Biochemist: The target is the bacterial type IV secretion system putative lipoprotein VirB7.

Target sequence: MKKILMYLVATIALAGCATRQISADQAQPVPTDRVFAFNTAGDGASGQLVVTRDVGAVGGACPLALYIDGTLAAHLRRGESVTLTVPAGSRIVSASFAGKGLCKWGDESAHRREISHMVTAGNKTSIRLALAHDGLIQVSPTAF

Starting minibinder: NPESQIERDILAFIRQMDLLFRRMVRRYFARVAAGKPDPEADREDPEQYLEQYEEFVRYLRAQQ

In silico complex, binder last:
């Protein structure tokens, strides 16, 4: 019983991310032609949101489309980072695959991931974009 | 260690290519079964599959 449960737990742990986190200062900046919104402050209080995409083999030819409250903000390729100026408050940060052919999986909602993330006025917070072994996108807060 | 990292990347890539190949085949035969040909998808799906391979080769070269 305990040995079987230990194997099940170990199996679940091995199903984690297929990509590796890097810090924003180790990443390449997203070029300006792939930053579509949140590059300047709007009306009201705002904070900085740093979004960094993992390195590694999975999904390399498919950019990730990053959305803030449903507005397309940027396309991130592997190992890229973007700093956005985002209205303060609870924001919905989501990512989905972008690109042609096999990067498009019918309904975009089938492969979108999203979280609620607090943006604090005058502060900087960070988000990690990762890919699991099965190609599922993971969006998570990070200190890096 | 860089060699272990390269090996993990290769294994992850092999798994990804299997998943993409299966998806490409399923998409193709679904169109055939429905009698709804899609020449753009017939062109784009293999092109994207090959692009994943070519991008991975470029990625590995950048690690050297």
């Amino acid at each position: 019983m305990k040995k079987i449960l230990m194997y099940l737990v170990a199996t679940i742990a091995l199903a984690g991310c297929a990509t590796r986190q890097i810090s924003a200062d180790q990443a390449q900046p997203v070029p300006t032609d792939r930053v579509f919104a949140f590059n300047t402050a709007g009306d009201g209080a705002s904070g900085q949101l740093v979004v960094t995409r993992d390195v590694g083999a999975v999904g390399g030819a498919c950019p990730l489309a990053l959305y803030i409250d449903g507005t397309l903000a940027a396309h991130l390729r592997r190992g890229e980072s973007v700093t956005l100026t985002v209205p303060a408050g609870s924001r919905i940060v989501s990512a989905s695959f972008a690109g042609k052919g096999l990067c498009k999986w019918g309904d975009e909602s089938a492969h979108r991931r999203e979280i609620s993330h607090m943006v604090t006025a005058g502060n900087k917070t960070s988000i990690r974009l990762a890919l699991a072994h099965d190609g599922l996108i993971q969006v998570s807060p990070t200190a890096f | 260690n860089p060699e272990s990292q390269i090996e993990r990347d290769i294994l992850a890539f092999i798994r990804q290519m299997d998943l993409l190949f299966r998806r490409m085949v399923r998409r193709y035969f679904a169109r055939v079964a429905a009698g709804k040909p899609d020449p753009e998808a017939d062109r784009e799906d293999p092109e994207q599959y090959l692009e994943q391979y070519e991008e991975f080769v470029r990625y590995l070269r950048a690690q050297q």

Structural biologist: Every binding outcome here is computed from a predicted structure, and neither is measured.

Biochemist: What does E55S do in the binder's second helix?

Structural biologist: It is predicted to be damaging. E55 lies against the target's G60 and A61 and forms a salt bridge with its R78. Serine is short and uncharged, so it probably gives up that pairing, although this design cannot be placed reliably on the target. The starting sequence remains the template, the design on which replacements are made.

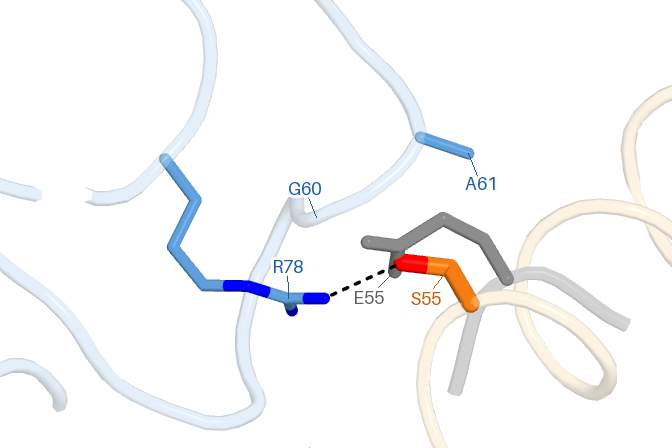
Close-up of E55S, with the old side chain gray, the new one orange and target residues G60, A61 and R78 blue. These views use one predicted model apiece and draw its polar contacts as dashes; the discussion ignores those that don't recur across predictions.

Biochemist: And D9G, in the first helix?

Structural biologist: That is a large predicted loss. D9 makes a salt bridge with the target's R20. The new binding position is uncertain, but glycine removes the charge and tends to loosen a helix, and either could contribute.

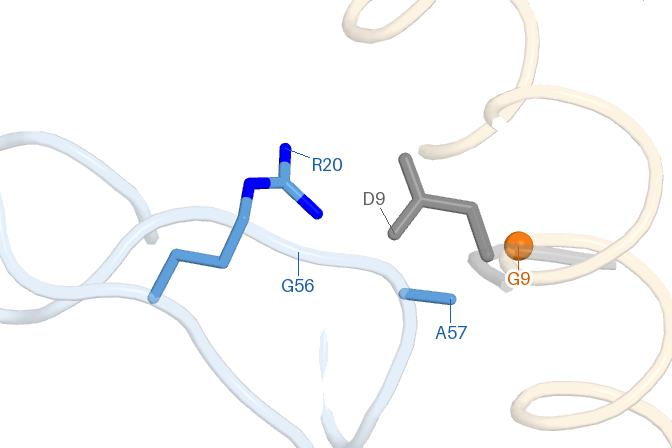
D9G laid onto the template's pose, near target R20, G56 and A57.

Biochemist: How does Q52N fare in the second helix?

Structural biologist: It is expected to reduce affinity. Q52 rests on the target's A61 and hydrogen-bonds to its backbone. Asparagine keeps the contact but loses the bond, presumably because the same amide on a chain one carbon shorter no longer reaches.

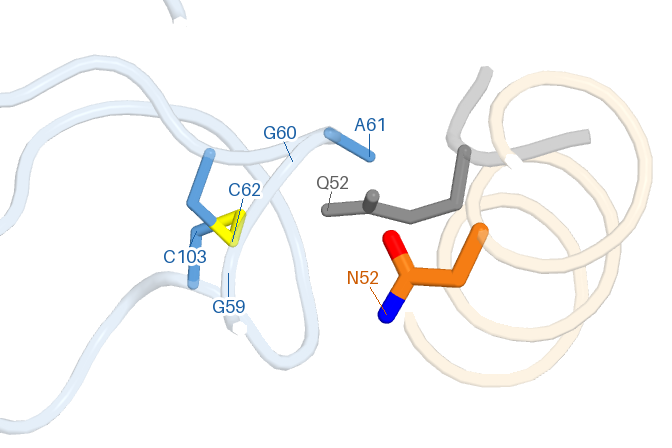
Q52N beside target G59, G60, A61 and C62.

Biochemist: What about A12G, in the first helix?

Structural biologist: The predicted effect is negative. A12 only grazes the target's A57 and V58, and glycine still grazes V58, so the contacts explain little. The cost may come from exchanging a strong helix former for a flexible residue.

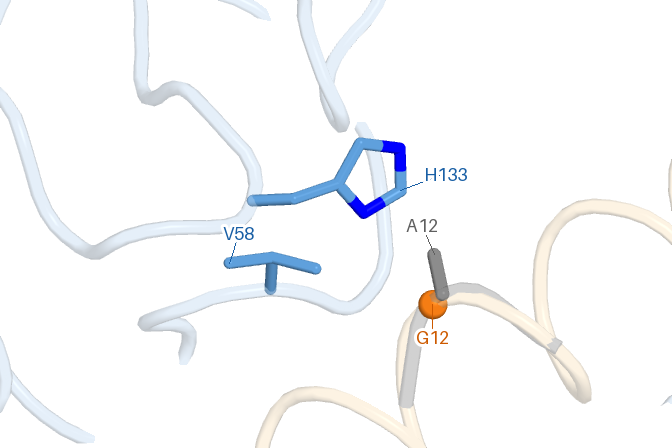
A12G near target V58 and H133, with the old binder laid onto the new pose.

Biochemist: What happens with Y59V, late in the second helix?

Structural biologist: It gives a predicted loss. Y59 hydrogen-bonds to the target's R20 and the backbone of G56, while lying against G56 and R78. There is no dependable model of valine's contacts, but without the ring or hydroxyl it is unlikely to do either job.

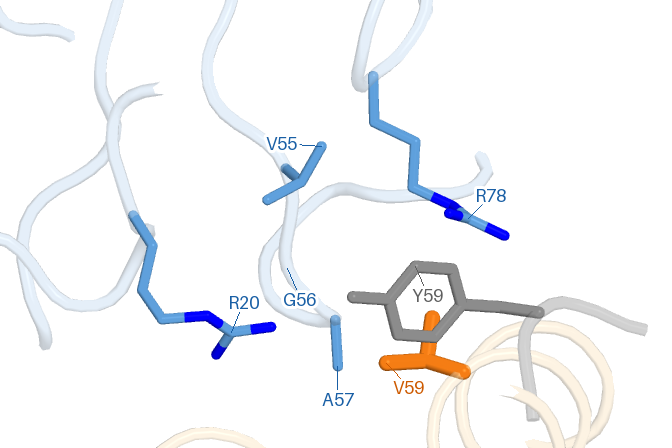
Y59V among target R20, V55, G56, A57 and R78.

Biochemist: And F13M, back in the first helix?

Structural biologist: It is predicted to be severely damaging. F13 merely brushes the target's A57, and the new complex is poorly defined, so direct contacts do not account for this. The ring may support the binder's own helix packing.

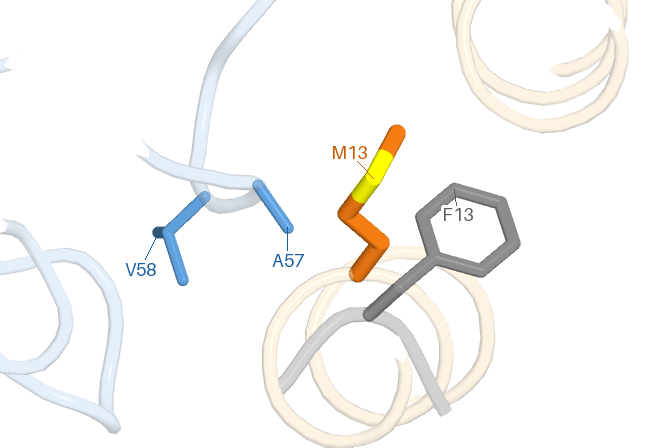
F13M superimposed on the template's pose, beside target A57 and V58.

Biochemist: What does Q48S do in the second helix?

Structural biologist: It is predicted to be advantageous. Glutamine leans on the target's L102 and C103, whereas serine sits against G101 and hydrogen-bonds to the backbone of L102. The binder's D9 also picks up contact with target A57. A small polar side chain seems to suit a close approach to this loop's main chain. The Q48S design becomes the template.

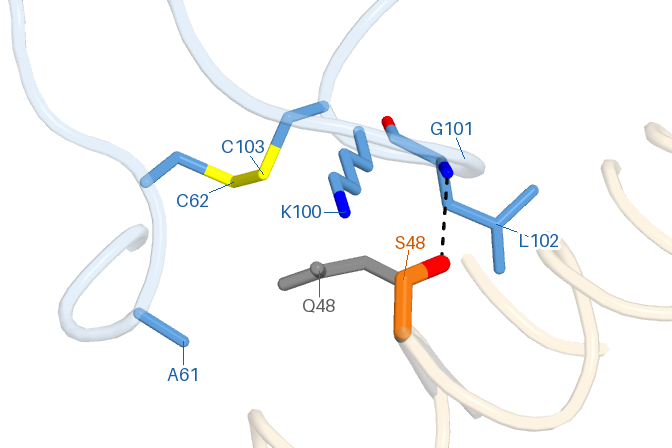
Q48S with target K100, G101, L102 and C103.

Biochemist: How does Y59R compare with that template?

Structural biologist: It is expected to reduce affinity sharply. Here Y59 bonds to the target's R20 and lies against G56 and R78. The arginine design has no trustworthy placement, but it would plausibly put positive charge between two target arginines. Together with valine, it suggests that this site prefers a neutral aromatic ring with a polar tip.

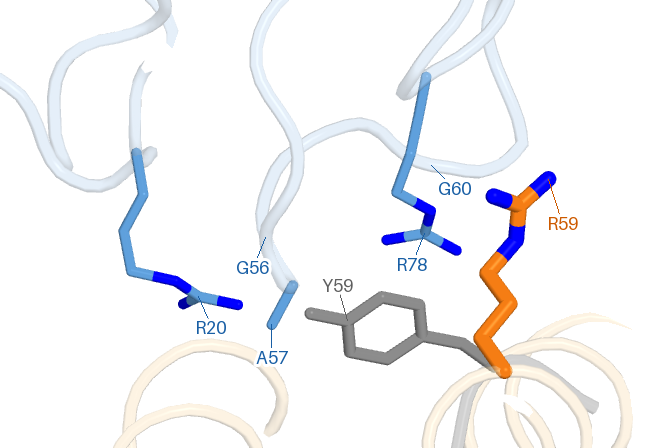
Y59R laid onto the template's pose, near target R20, G56 and R78.

Biochemist: And E51A, in the second helix?

Structural biologist: The predicted effect is strongly negative. E51 makes only glancing contact with the target's A61, and alanine's contacts cannot be established. The interface offers no clear explanation, which shows that a lightly engaged residue is not necessarily free to change.

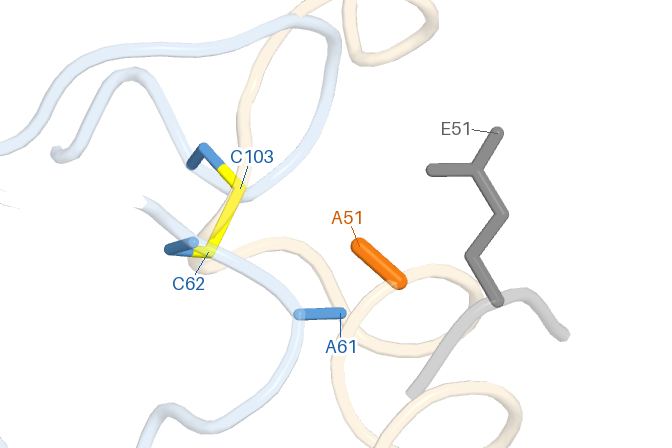
E51A overlaid on the template's pose, with target A61, C62 and C103.

Biochemist: What about R15M, in the first helix?

Structural biologist: It is predicted to be tolerated. R15 rests against the target's H133, while methionine finds no consistent partner. That contact therefore appears dispensable, but with nothing gained, the template keeps arginine.

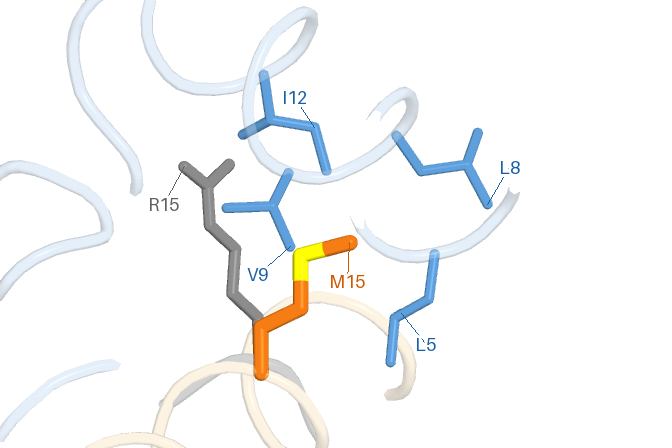
R15M with target L5, L8, V9 and I12, the old binder laid onto the new pose.

Biochemist: What follows from S48I?

Structural biologist: A predicted loss. Isoleucine lies against the target's L102 and C103, much like the original glutamine, and gives up serine's G101 contact and bond to the L102 backbone. Elsewhere, binder D45 gains a bond to that backbone and Y59 meets target A57, but binder Y49 loses touch with L102. Both larger residues fare worse than serine, which supports the idea that this spot suits a small hydrogen-bonding group.

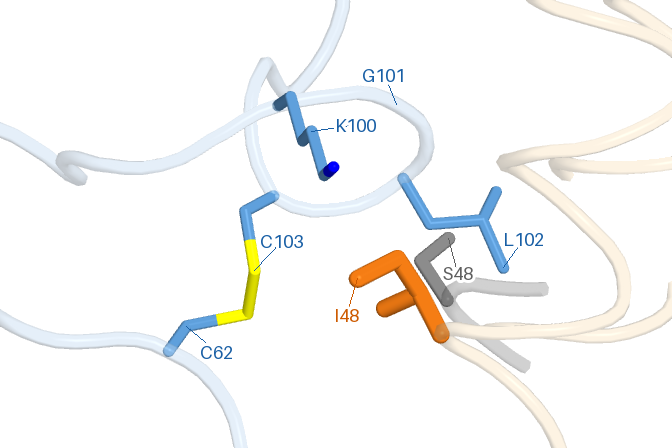
S48I beside target G101, L102 and C103.

Biochemist: How does E44P fare in the second helix?

Structural biologist: It is predicted to be damaging. E44 lies against the target's K100, whereas proline makes no lasting contact. The binder's M24 and D45 also come away from target L102, and S48 loses its bond to that residue's backbone. Proline removes a charge and constrains the main chain, which may disturb the wider grip on this loop.

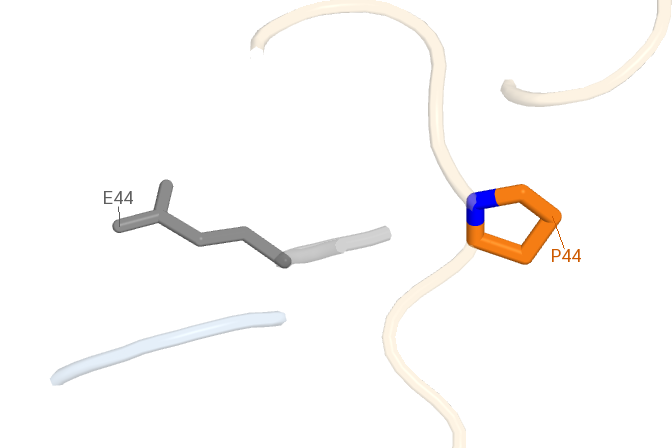
E44P with the old binder laid onto the new pose and no target residue close enough to draw.

Biochemist: And E44N, at the same position?

Structural biologist: That brings a large predicted loss. The model is too uncertain to say what becomes of the contact with target K100. Both replacements remove an acid facing a lysine-bearing loop, so negative charge probably matters, though this does not explain why asparagine fares worse than proline.

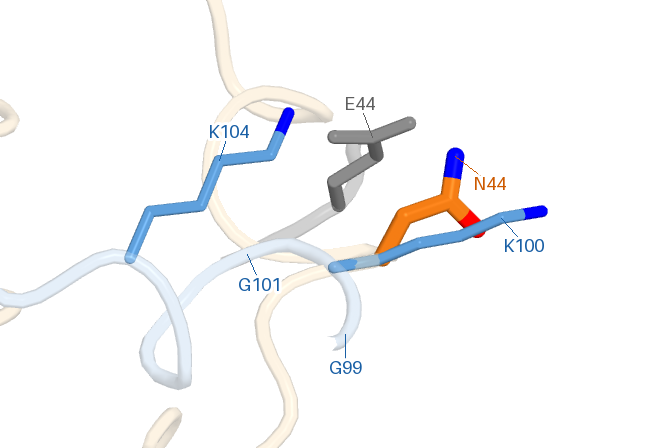
E44N laid onto the template's pose, near target K100, G101 and K104.

Biochemist: What does R27Y do in the first helix?

Structural biologist: Its predicted effect is negative. R27 only skims the target's G101, L102 and K104. Tyrosine settles against W105, G106 and D107 and hydrogen-bonds to D107. Binder R23 also gains a bond to the backbone of target D134, and Y59 a contact with target A57. These additions do not explain the loss; perhaps arginine's charge is worth more than the new packing.

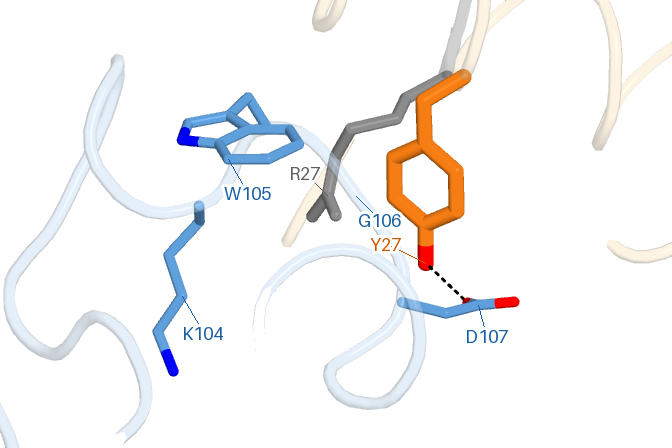
R27Y near target K104, W105, G106 and D107, with the old binder laid onto the new pose.

Biochemist: And R23Y, one turn earlier?

Structural biologist: It is expected to reduce affinity greatly. R23 lies along the target's W105 and hydrogen-bonds to its backbone. Where the tyrosine design sits is unclear, but a rigid ring may be unable to copy arginine's combination of flexible reach, charge and hydrogen-bond donors.

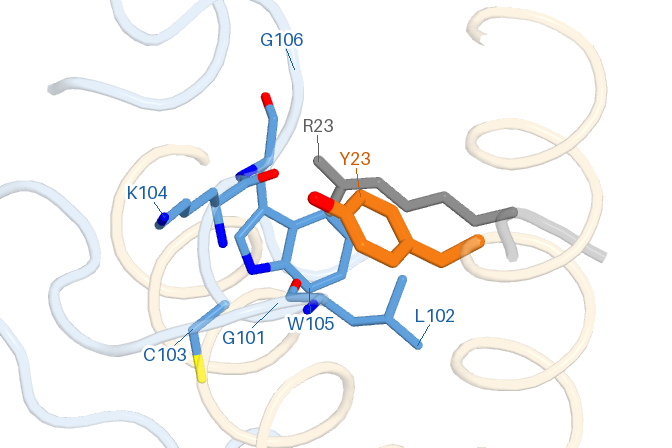
R23Y superimposed on the template's pose, with target L102, K104 and W105.

Biochemist: What about Q5E, near the binder's N terminus?

Structural biologist: The predicted effect is neutral. Q5 rests on the target's R20, and glutamate hardly reaches it, forming no salt bridge despite the opposite charge. Binder E51 gains contact with target A61, while binder L20 loses contact with W105. The template keeps Q5.

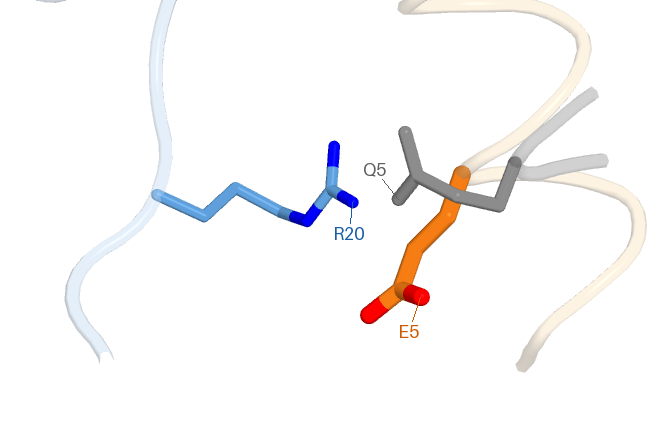
Q5E beside target R20.

Biochemist: How does Q52E fare?

Structural biologist: It is expected to enhance affinity. Glutamine bonds only to the backbone of the target's A61. Glutamate bonds to the backbones of G59, G60 and A61 and nestles against G59 and A61. Backbone NH groups in glycine-rich loops often cradle a carboxylate, and the asparagine result suggests that reach matters too. Binder D45 and Y59 also gain contacts with target G101 and A57, respectively, while L20 parts from target W105. Q52E joins Q48S in the template.

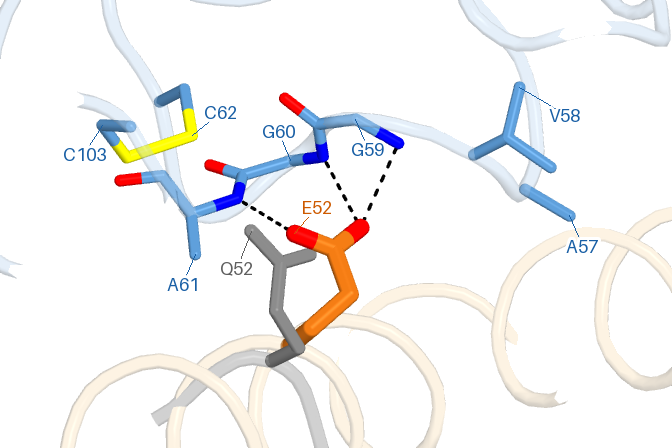
Q52E with target V58, G59, G60 and A61.

Biochemist: And Q16Y, in the first helix?

Structural biologist: That is a predicted gain. Q16 touches the target's V58 and bonds to the backbone of G59. Tyrosine gives up the bond and lies across both residues, so covering this nonpolar patch may be the better trade. Binder L19 now meets target W105, and binder Q63 bonds to target R20. Meanwhile, binder L20 and R27 lose contact with target L102, and E55 with target A61. Q16Y is carried into the template.

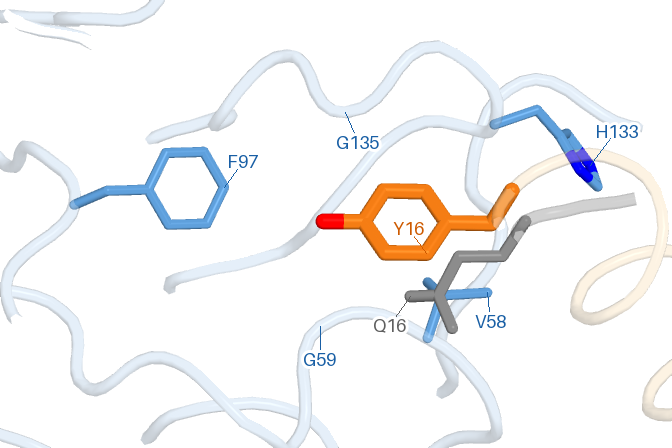
Q16Y among target V58, G59, F97, H133 and G135.

Biochemist: Which design is best overall?

Structural biologist: Q16Y/Q48S/Q52E, which shows a large predicted gain over the start and has a confidently modelled interface.

Its sequence: NPESQIERDILAFIRYMDLLFRRMVRRYFARVAAGKPDPEADREDPESYLEEYEEFVRYLRAQQ

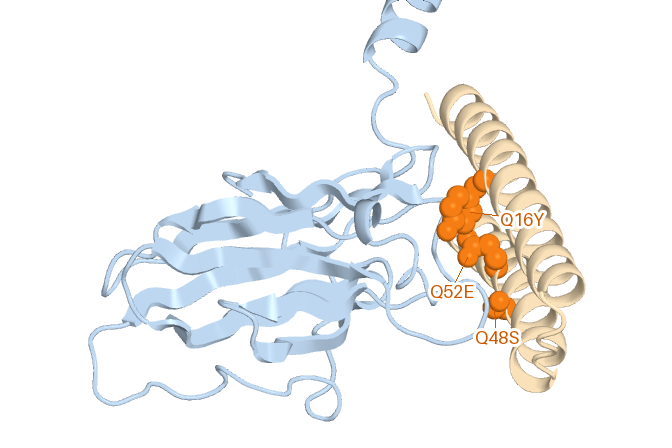
The whole final complex, with the target pale blue, the binder pale orange and the Q16Y/Q48S/Q52E side chains as orange spheres.

Biochemist: So what does this target want from a binder?

Structural biologist: The predictions favor two helices whose side chains engage the backbone of the target's loops and complement the charges around them. Along the target's V58 to A61, that means glutamate at binder position 52 for backbone hydrogen bonds and tyrosine at 16 for packing. At the loop from K100 to W105, it means a small polar serine at binder position 48, an acid at 44 facing the lysines, and arginine at 23, which in the best design also pairs with target E108. Binder M24, D45 and Y49 gather around target L102.

The target's arginines are best served by acids and an aromatic ring: binder D9 pairs with R20, E55 pairs with R78, and Y59 contacts both.

The predictions disfavor removing those acids, shortening residue 52, adding bulk at 48, or putting valine or arginine at 59. They also argue against glycine at 9 or 12, proline at 44 and tyrosine at 23 or 27. Binder F13 and E51 are worth keeping despite their modest contacts, while positions 5 and 15 appear to leave some room for change.